User: The target is a DUF2493 domain-containing protein, possibly a single domain of it, and the binder is a 70-residue minibinder. How does the starting design sit?

Target: MDTTADAHNDRSQPDHPADGLSVIVAGSRSILNCLSRDGQRRIVAEAIDRSGFAVAEIVSGTARGVDQLGEDWATQRGIPVERFPADWNTHGKAAGPIRNEKMAEYADALVAIRVNGSAGTGDMIDTGTDVLGTDRVHRVPVTSSE

Starting binder: PSKELIEELEELLSENPSAGKNKKKIKEAVKEIRELSKDDPKLKGKAYKLLWEYLDDPEEYEEIVKELEQ

Predicted starting complex, target first:
Amino acid sequence: MDTTADAHNDRSQPDHPADGLSVIVAGSRSILNCLSRDGQRRIVAEAIDRSGFAVAEIVSGTARGVDQLGEDWATQRGIPVERFPADWNTHGKAAGPIRNEKMAEYADALVAIRVNGSAGTGDMIDTGTDVLGTDRVHRVPVTSSE
Amino acid sequence: PSKELIEELEELLSENPSAGKNKKKIKEAVKEIRELSKDDPKLKGKAYKLLWEYLDDPEEYEEIVKELEQ
């Protein structure tokens, strides 16, 4: 019996590759105005952790604020990022909603971070809820005291 | 003049987390961008991006975007 194979063959290795979800991280740009940089990073990291989603990929709308903080979170952990920039020149006012719908159709789940009652992420939450279902949308309320 | 107007719009938007007390000035800048965009269509794209990135409230976004589209 190969003792080395037994120790190496413990159940820590998954039987199925690609365990985990593609997770959109989106939220209010106002996080930049209400918290220190360290606070912003902590809030995003805690939101992802509290979601309970096993993250295999972060999906980003590439906006400043929460979107970029989510990309940073992933990069620091070696987790891939899939980017969906909006095409403002082509779609004008519809560019944001079109990009959000594409992200929702691509991803498995959404972590949405709202600061002090901000409704700034409303379109992404609505779209994510419609496409992914309420069970795949994790909303994190954030106050300046946190 | 076009570049300066986009920079002015961003400055006005960045001064508070919503349109706030700059709302009238933001609407005036947007109206000027609309007029200039008749000769430079990419100006609207730049304005849409700034409004989307800075305005958290979708009702404010829609209200101000209407000025850009009128």

Advisor: Every structure and outcome here is computed, with designs judged at the predicted interface, and none is measured. On the binder's third helix, Y48, K49 and W52 gather around target W88. Y48 also reaches target G92 and K93, W52 lies against G96, P97 and D123, and Y54 meets R29. From the fourth helix, V65 and E69 rest on target K93, while Y61 hydrogen-bonds to its backbone. In the first helix, E10 forms a salt bridge with target R64.

User: What does E53D+Y54F+E69R do to that design?

Advisor: E53 grazes target R29 and A63, Y54 rests on R29, and E69 on K93. The modelled interaction gets weaker, with no reliable pose. An arginine beside K93 may be repelled, but the three mutations cannot be separated.

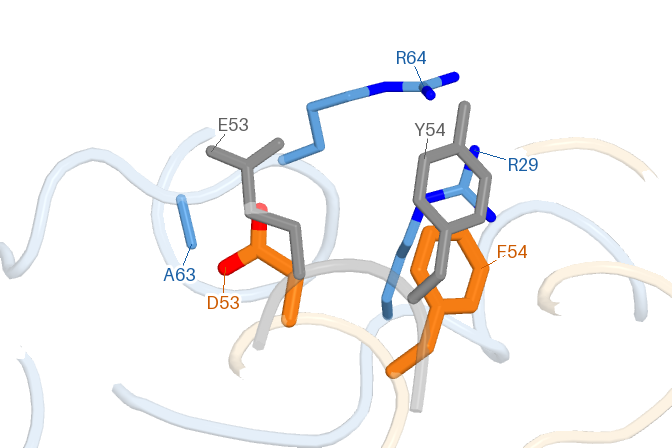
E53D and Y54F near target R29, A63 and R64, with old side chains gray, new ones orange and target residues blue. Only one of the repeated predictions is pictured each time, with dashes for its possible hydrogen bonds; a bond that most other predictions lack is treated as absent in the text.

User: And S14A, in the first helix?

Advisor: S14 has no lasting contact with the target, and the step leaves the modelled interface about as good as before. The alanine just brushes target N33, and binder D56 settles against G117. The starting design remains the current lead.

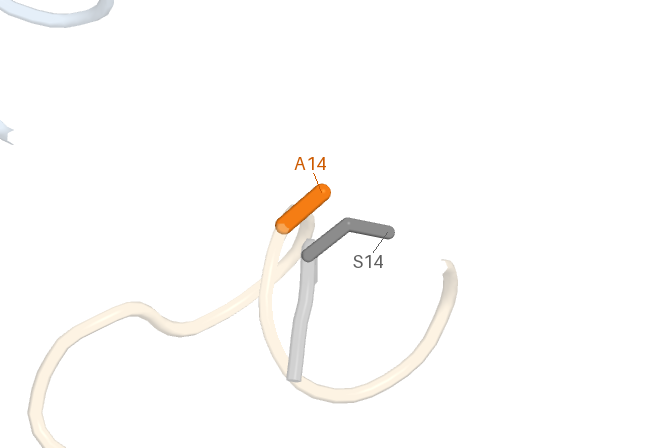
S14A, with no target residue near enough to draw.

User: What about E53H+D56Q+D57L?

Advisor: E53 skims target R29 and A63, loop residue D56 skims S118 and A119, and D57 has no regular partner. The variant underperforms in silico and cannot be placed with confidence. Removing three acids may suit the arginine-bearing target surface poorly.

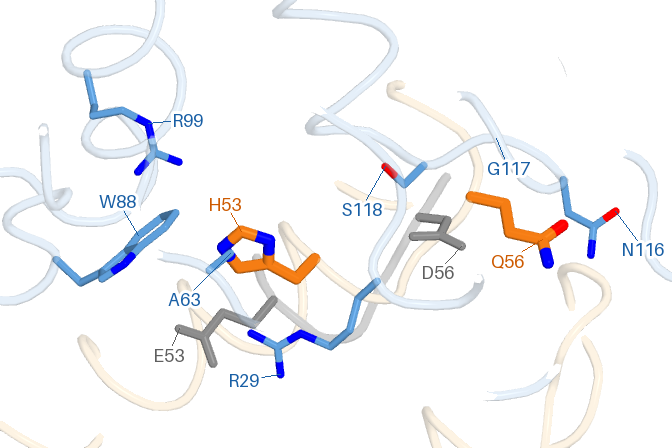
D56Q and E53H among target R29, A63, W88, R99 and N116 to S118.

User: K49 lies against target W88. What happens with K49R?

Advisor: Predicted affinity hardly moves, so the lysine stays. Arginine still covers W88 but brings its positive charge near target R29, which may offset any benefit.

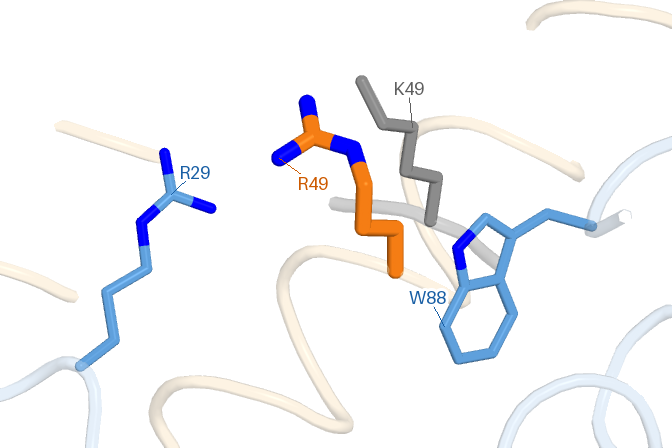
K49R beside target R29 and W88.

User: Suppose it comes as K42R+K49R+Y61Q?

Advisor: Besides K49 on W88, this involves K42, which brushes target N89, and Y61, which hydrogen-bonds to the K93 backbone. The modelled interface improves, making this the current lead. R42 and R49 keep the old contacts, while Q61 loses its hold. Elsewhere, binder E53 settles on target A63, and D56 meets S118 and forms a backbone-to-backbone hydrogen bond with A119. Better seating of that loop may explain the gain, though no single mutation can be credited.

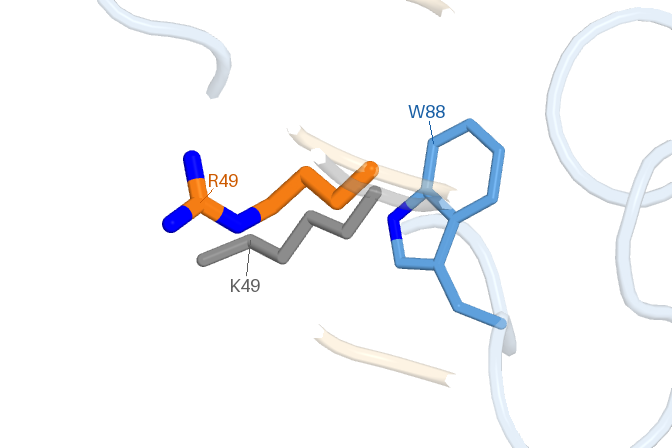
K49R against target W88.

User: From there, how does Y48L+R49K+E53Q fare?

Advisor: Y48 spans target W88, G92 and K93, R49 lies on W88, and E53 on A63. The modelled interaction gets much weaker, and no dependable pose emerges. Lysine at 49 is compatible with the starting pose, so suspicion falls more on the other two mutations.

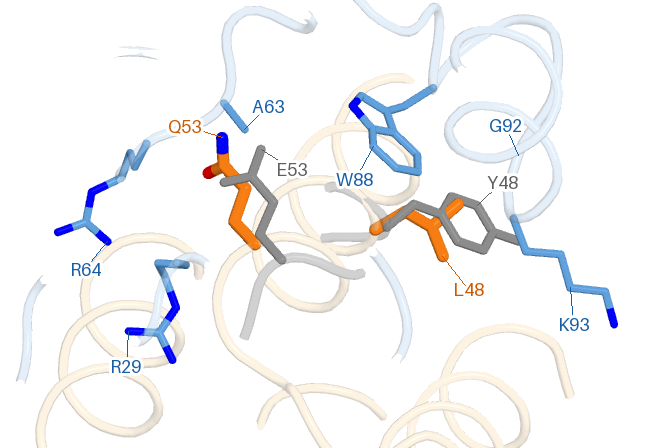
Y48L and E53Q with target R29, A63, R64, W88, G92 and K93.

User: What does Y48M do by itself?

Advisor: It replaces the ring that touches target W88, G92 and K93, and is expected to reduce affinity sharply. The placement becomes uncertain. A flexible methionine probably cannot reproduce tyrosine's broad, flat face or its hydroxyl, which would fit the leucine result too.

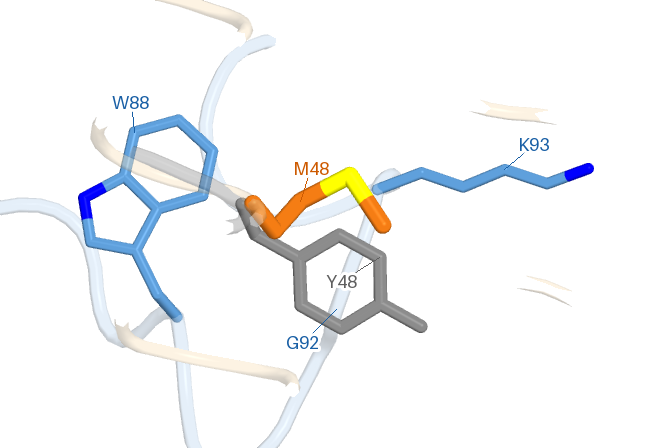
Y48M beside target W88, G92 and K93.

User: How about E60L+V65F in the fourth helix?

Advisor: E60 makes no steady contact, while V65 touches target K93. The pair outperforms in silico and is carried forward. L60 stays off the target, F65 lies on K93, and binder E62 gains a salt bridge to that lysine. An aromatic ring suits lysine's long hydrocarbon stem, although either mutation could contribute.

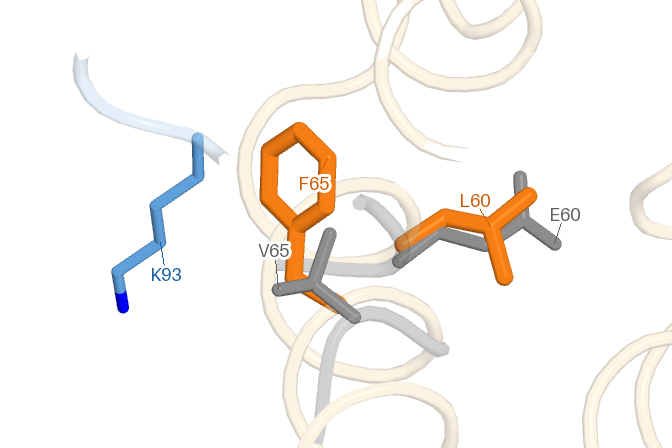
V65F and E60L, shown with target K93.

User: E7, in the first helix, has no consistent target contact. What about E7D?

Advisor: The modelled interaction gets stronger, and D7 joins the current lead. It makes no steady contact either, so the contacts leave this gain unexplained.

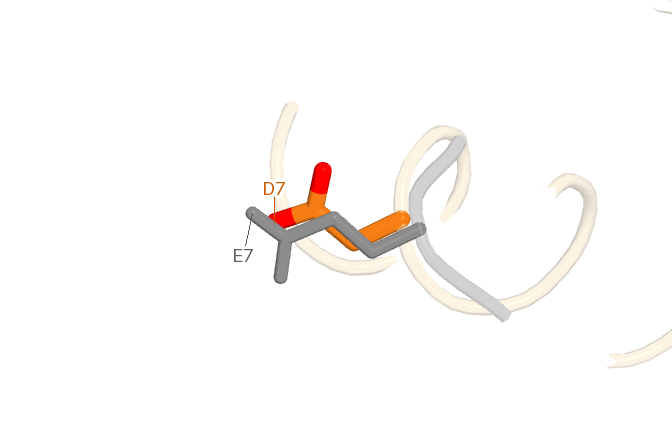
E7D, with no target residue within drawing range.

User: And R42Y+E53K?

Advisor: R42 grazes target N89, and E53 rests on A63. The modelled interface deteriorates badly, leaving no trustworthy pose. A positive charge at 53 could be repelled by target R29 and R64, but the tyrosine may share the blame.

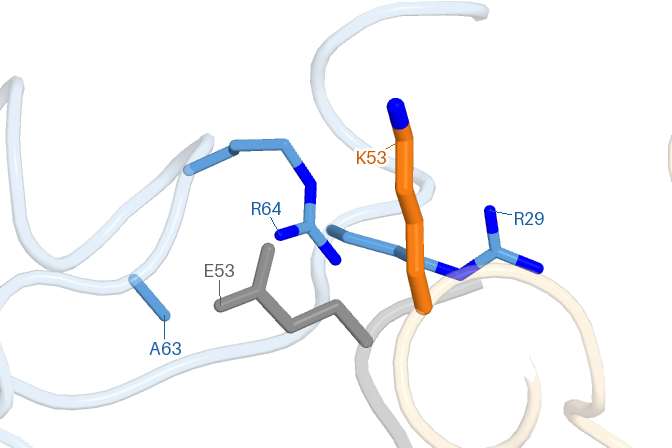
E53K near target R29, A63 and R64.

User: What does G45P do in the third helix?

Advisor: G45 only skims target W88 and N89. The mutation is expected to reduce affinity, even though proline presses more fully on both. Proline lacks the backbone NH for a helical hydrogen bond, so it may strain the helix or crowd the target.

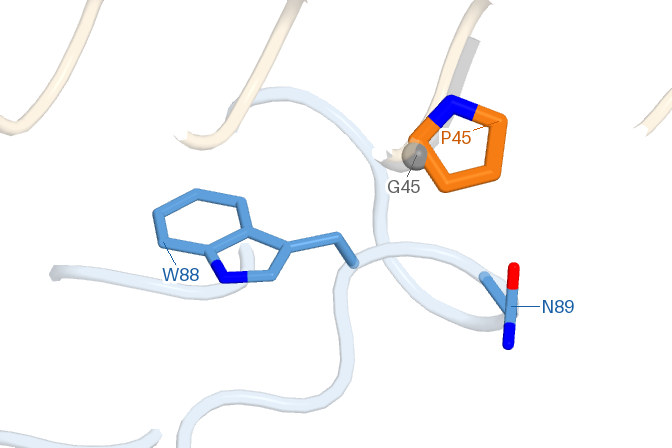
G45P against target W88 and N89.

User: How does Y48D+R49S+E53T compare with the current lead?

Advisor: Y48 and R49 both cover target W88, Y48 also meets G92 and K93, and E53 touches A63. This variant underperforms severely in silico, without a credible pose. Short polar side chains probably leave W88 uncovered, and losing Y48 could be enough, given the methionine result.

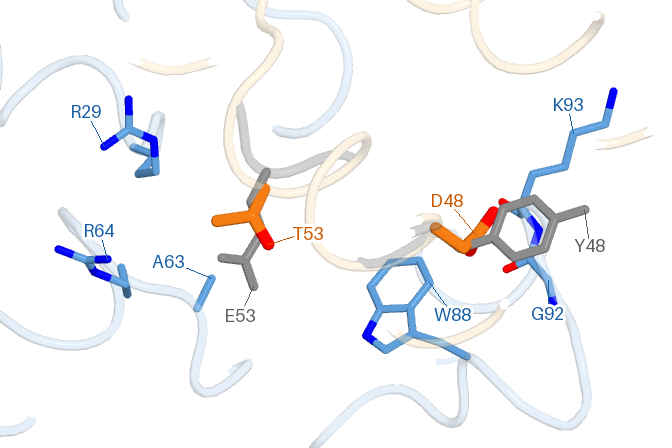
Y48D and E53T, overlaid on the earlier design's pose, with target R29, A63, R64, W88, G92 and K93.

User: P58 begins the fourth helix and sits against target A119. What about P58G?

Advisor: The modelled interface improves, so G58 is kept. Glycine makes only faint contact with A119, so extra packing there is not the reason. A freer backbone might let the preceding loop fit the target better.

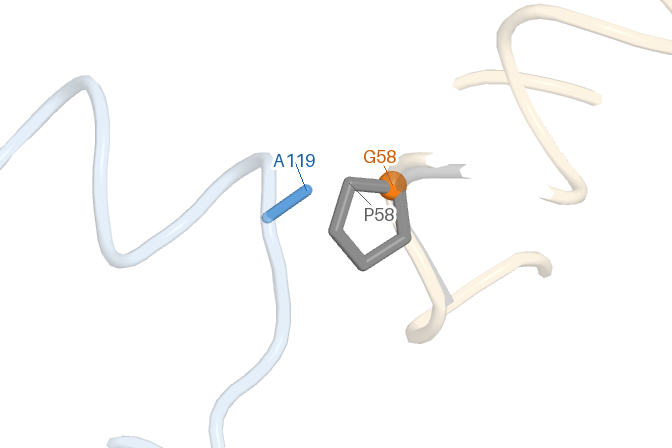
P58G beside target A119.

User: What happens with E69D?

Advisor: In the current lead, E69 both leans on target K93 and forms a salt bridge with it. Predicted affinity is essentially unchanged. Aspartate keeps both interactions, suggesting that either acid serves, and E69 stays.

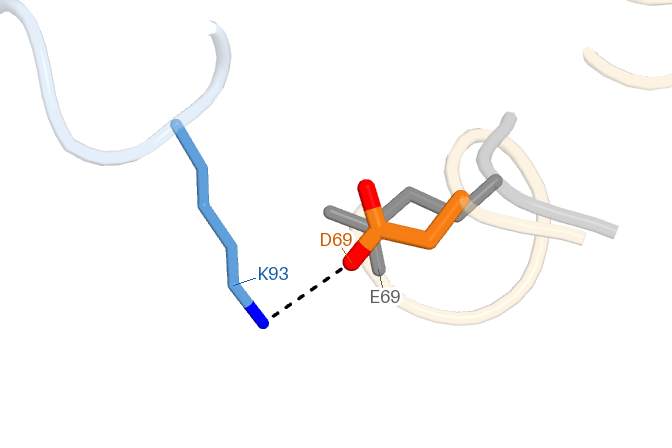
E69D next to target K93.

User: And S14A on this background?

Advisor: S14 still has no stable partner on the target. The variant performs on a par with the current lead in silico and is not adopted. Alanine makes no steady contact either, so the position seems peripheral.

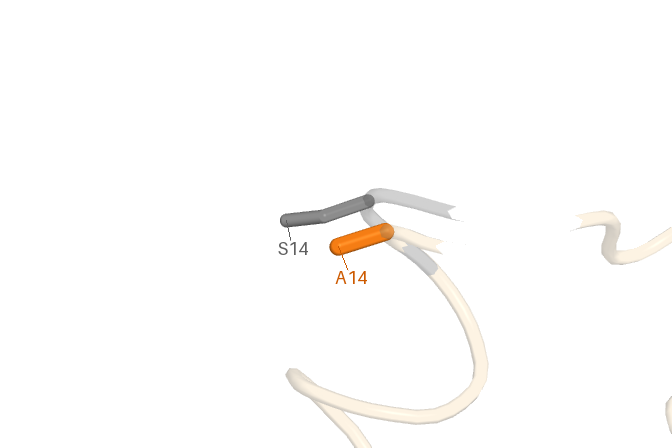
S14A, with no target residue close enough to show.

User: What about K46A, in the third helix?

Advisor: K46 has no persistent target contact, and the modelled interaction holds about level. Alanine also stays clear of the target and suits a helix, which may explain the tolerance. The current lead keeps K46.

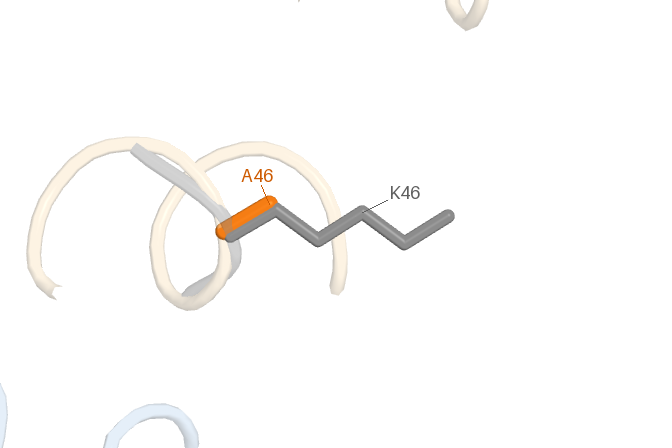
K46A, with no target residue in drawing distance.

User: How does S14A+L55Q+E69D fare?

Advisor: Neither S14 nor loop residue L55 holds the target, while E69 packs and pairs with K93. The modelled interface deteriorates greatly. A14 brushes target N33, Q55 has no steady contact, and D69 keeps the salt bridge but loses the packing. Since S14A and E69D are each neutral alone, L55Q is the likeliest cause, perhaps because leucine supports the binder's own fold.

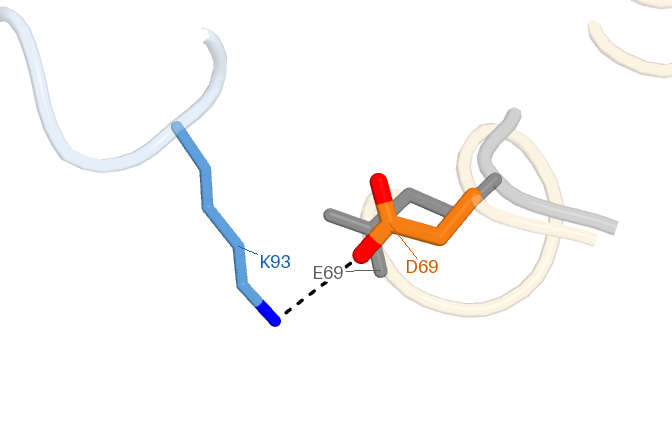
E69D with target K93.

User: What does K44E+R49P do?

Advisor: K44 has no regular target partner, and R49 lies on W88. The modelled interaction gets weaker. E44 stays off the target and P49 still touches W88, but a mid-helix proline may distort the segment carrying Y48 and W52. The charge reversal could also matter.

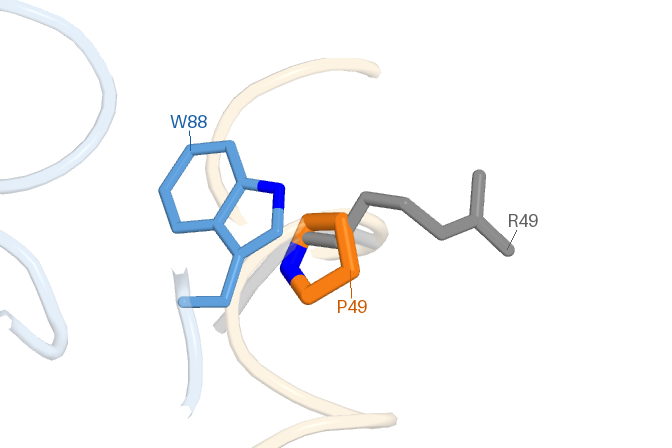
R49P against target W88.

User: And K46A+L55Q+E69D?

Advisor: K46 and L55 lack steady target contacts, and E69 has its packing and salt bridge at K93. The combination is expected to reduce affinity. A46 and Q55 stay off the target, and D69 again retains only the salt bridge. With K46A also neutral alone, this points once more to L55Q, though that mutation is never isolated.

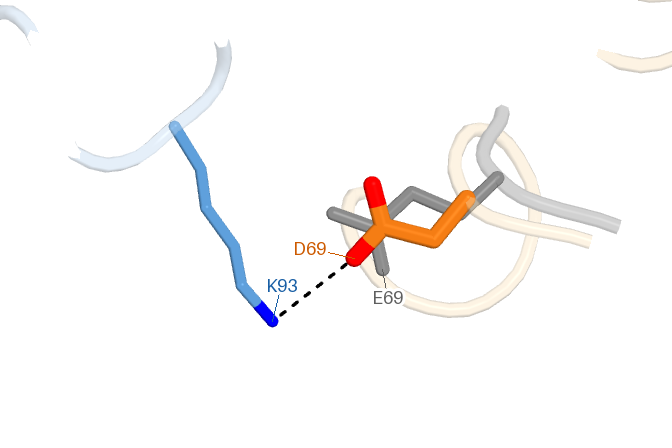
E69D alongside target K93.

User: Which design comes out best overall?

Advisor: The one carrying E7D+K42R+K49R+P58G+E60L+Y61Q+V65F. It far outperforms the start in silico, and its interface is predicted with confidence.

Final binder: PSKELIDELEELLSENPSAGKNKKKIKEAVKEIRELSKDDPRLKGKAYRLLWEYLDDGELQEEIFKELEQ

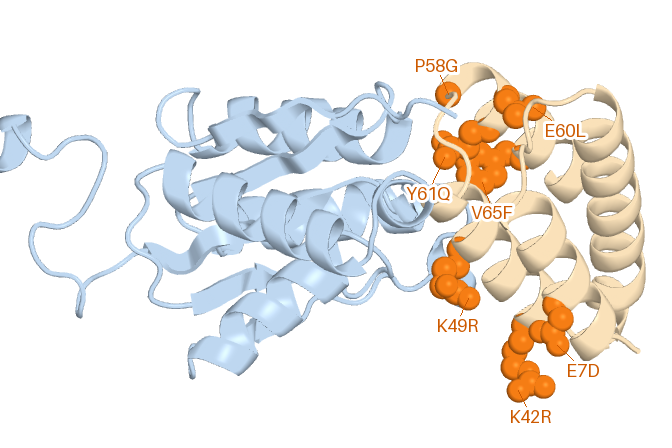
The whole final complex, with the target pale blue, the binder pale orange and side chains that differ from the start as orange spheres.

User: So what does this target want from a binder?

Advisor: The predictions favor large aromatic side chains around target W88. Binder Y48, which also reaches G92 and K93, has the clearest support. W52, never varied, covers W88, G96, P97, G120 and D123, and a long arginine or lysine at 49 completes the patch.

At target K93, they favor F65 flanked by acids: E62, and either glutamate or aspartate at 69. Elsewhere, binder E10 pairs with target R64, Y54 packs on and hydrogen-bonds to R29, and E53 rests on A63. Binder D56 hydrogen-bonds to target S30, touches S118 and pairs backbones with A119, with glycine preferred over proline at nearby position 58. Aspartate is favored at 7 for no evident reason.

The models argue against removing the ring at 48, putting proline at 45, or, less certainly, placing proline at 49 or glutamine at 55. Replacing E53 also looks risky: every such variant loses a reliable pose, although each carries other mutations too.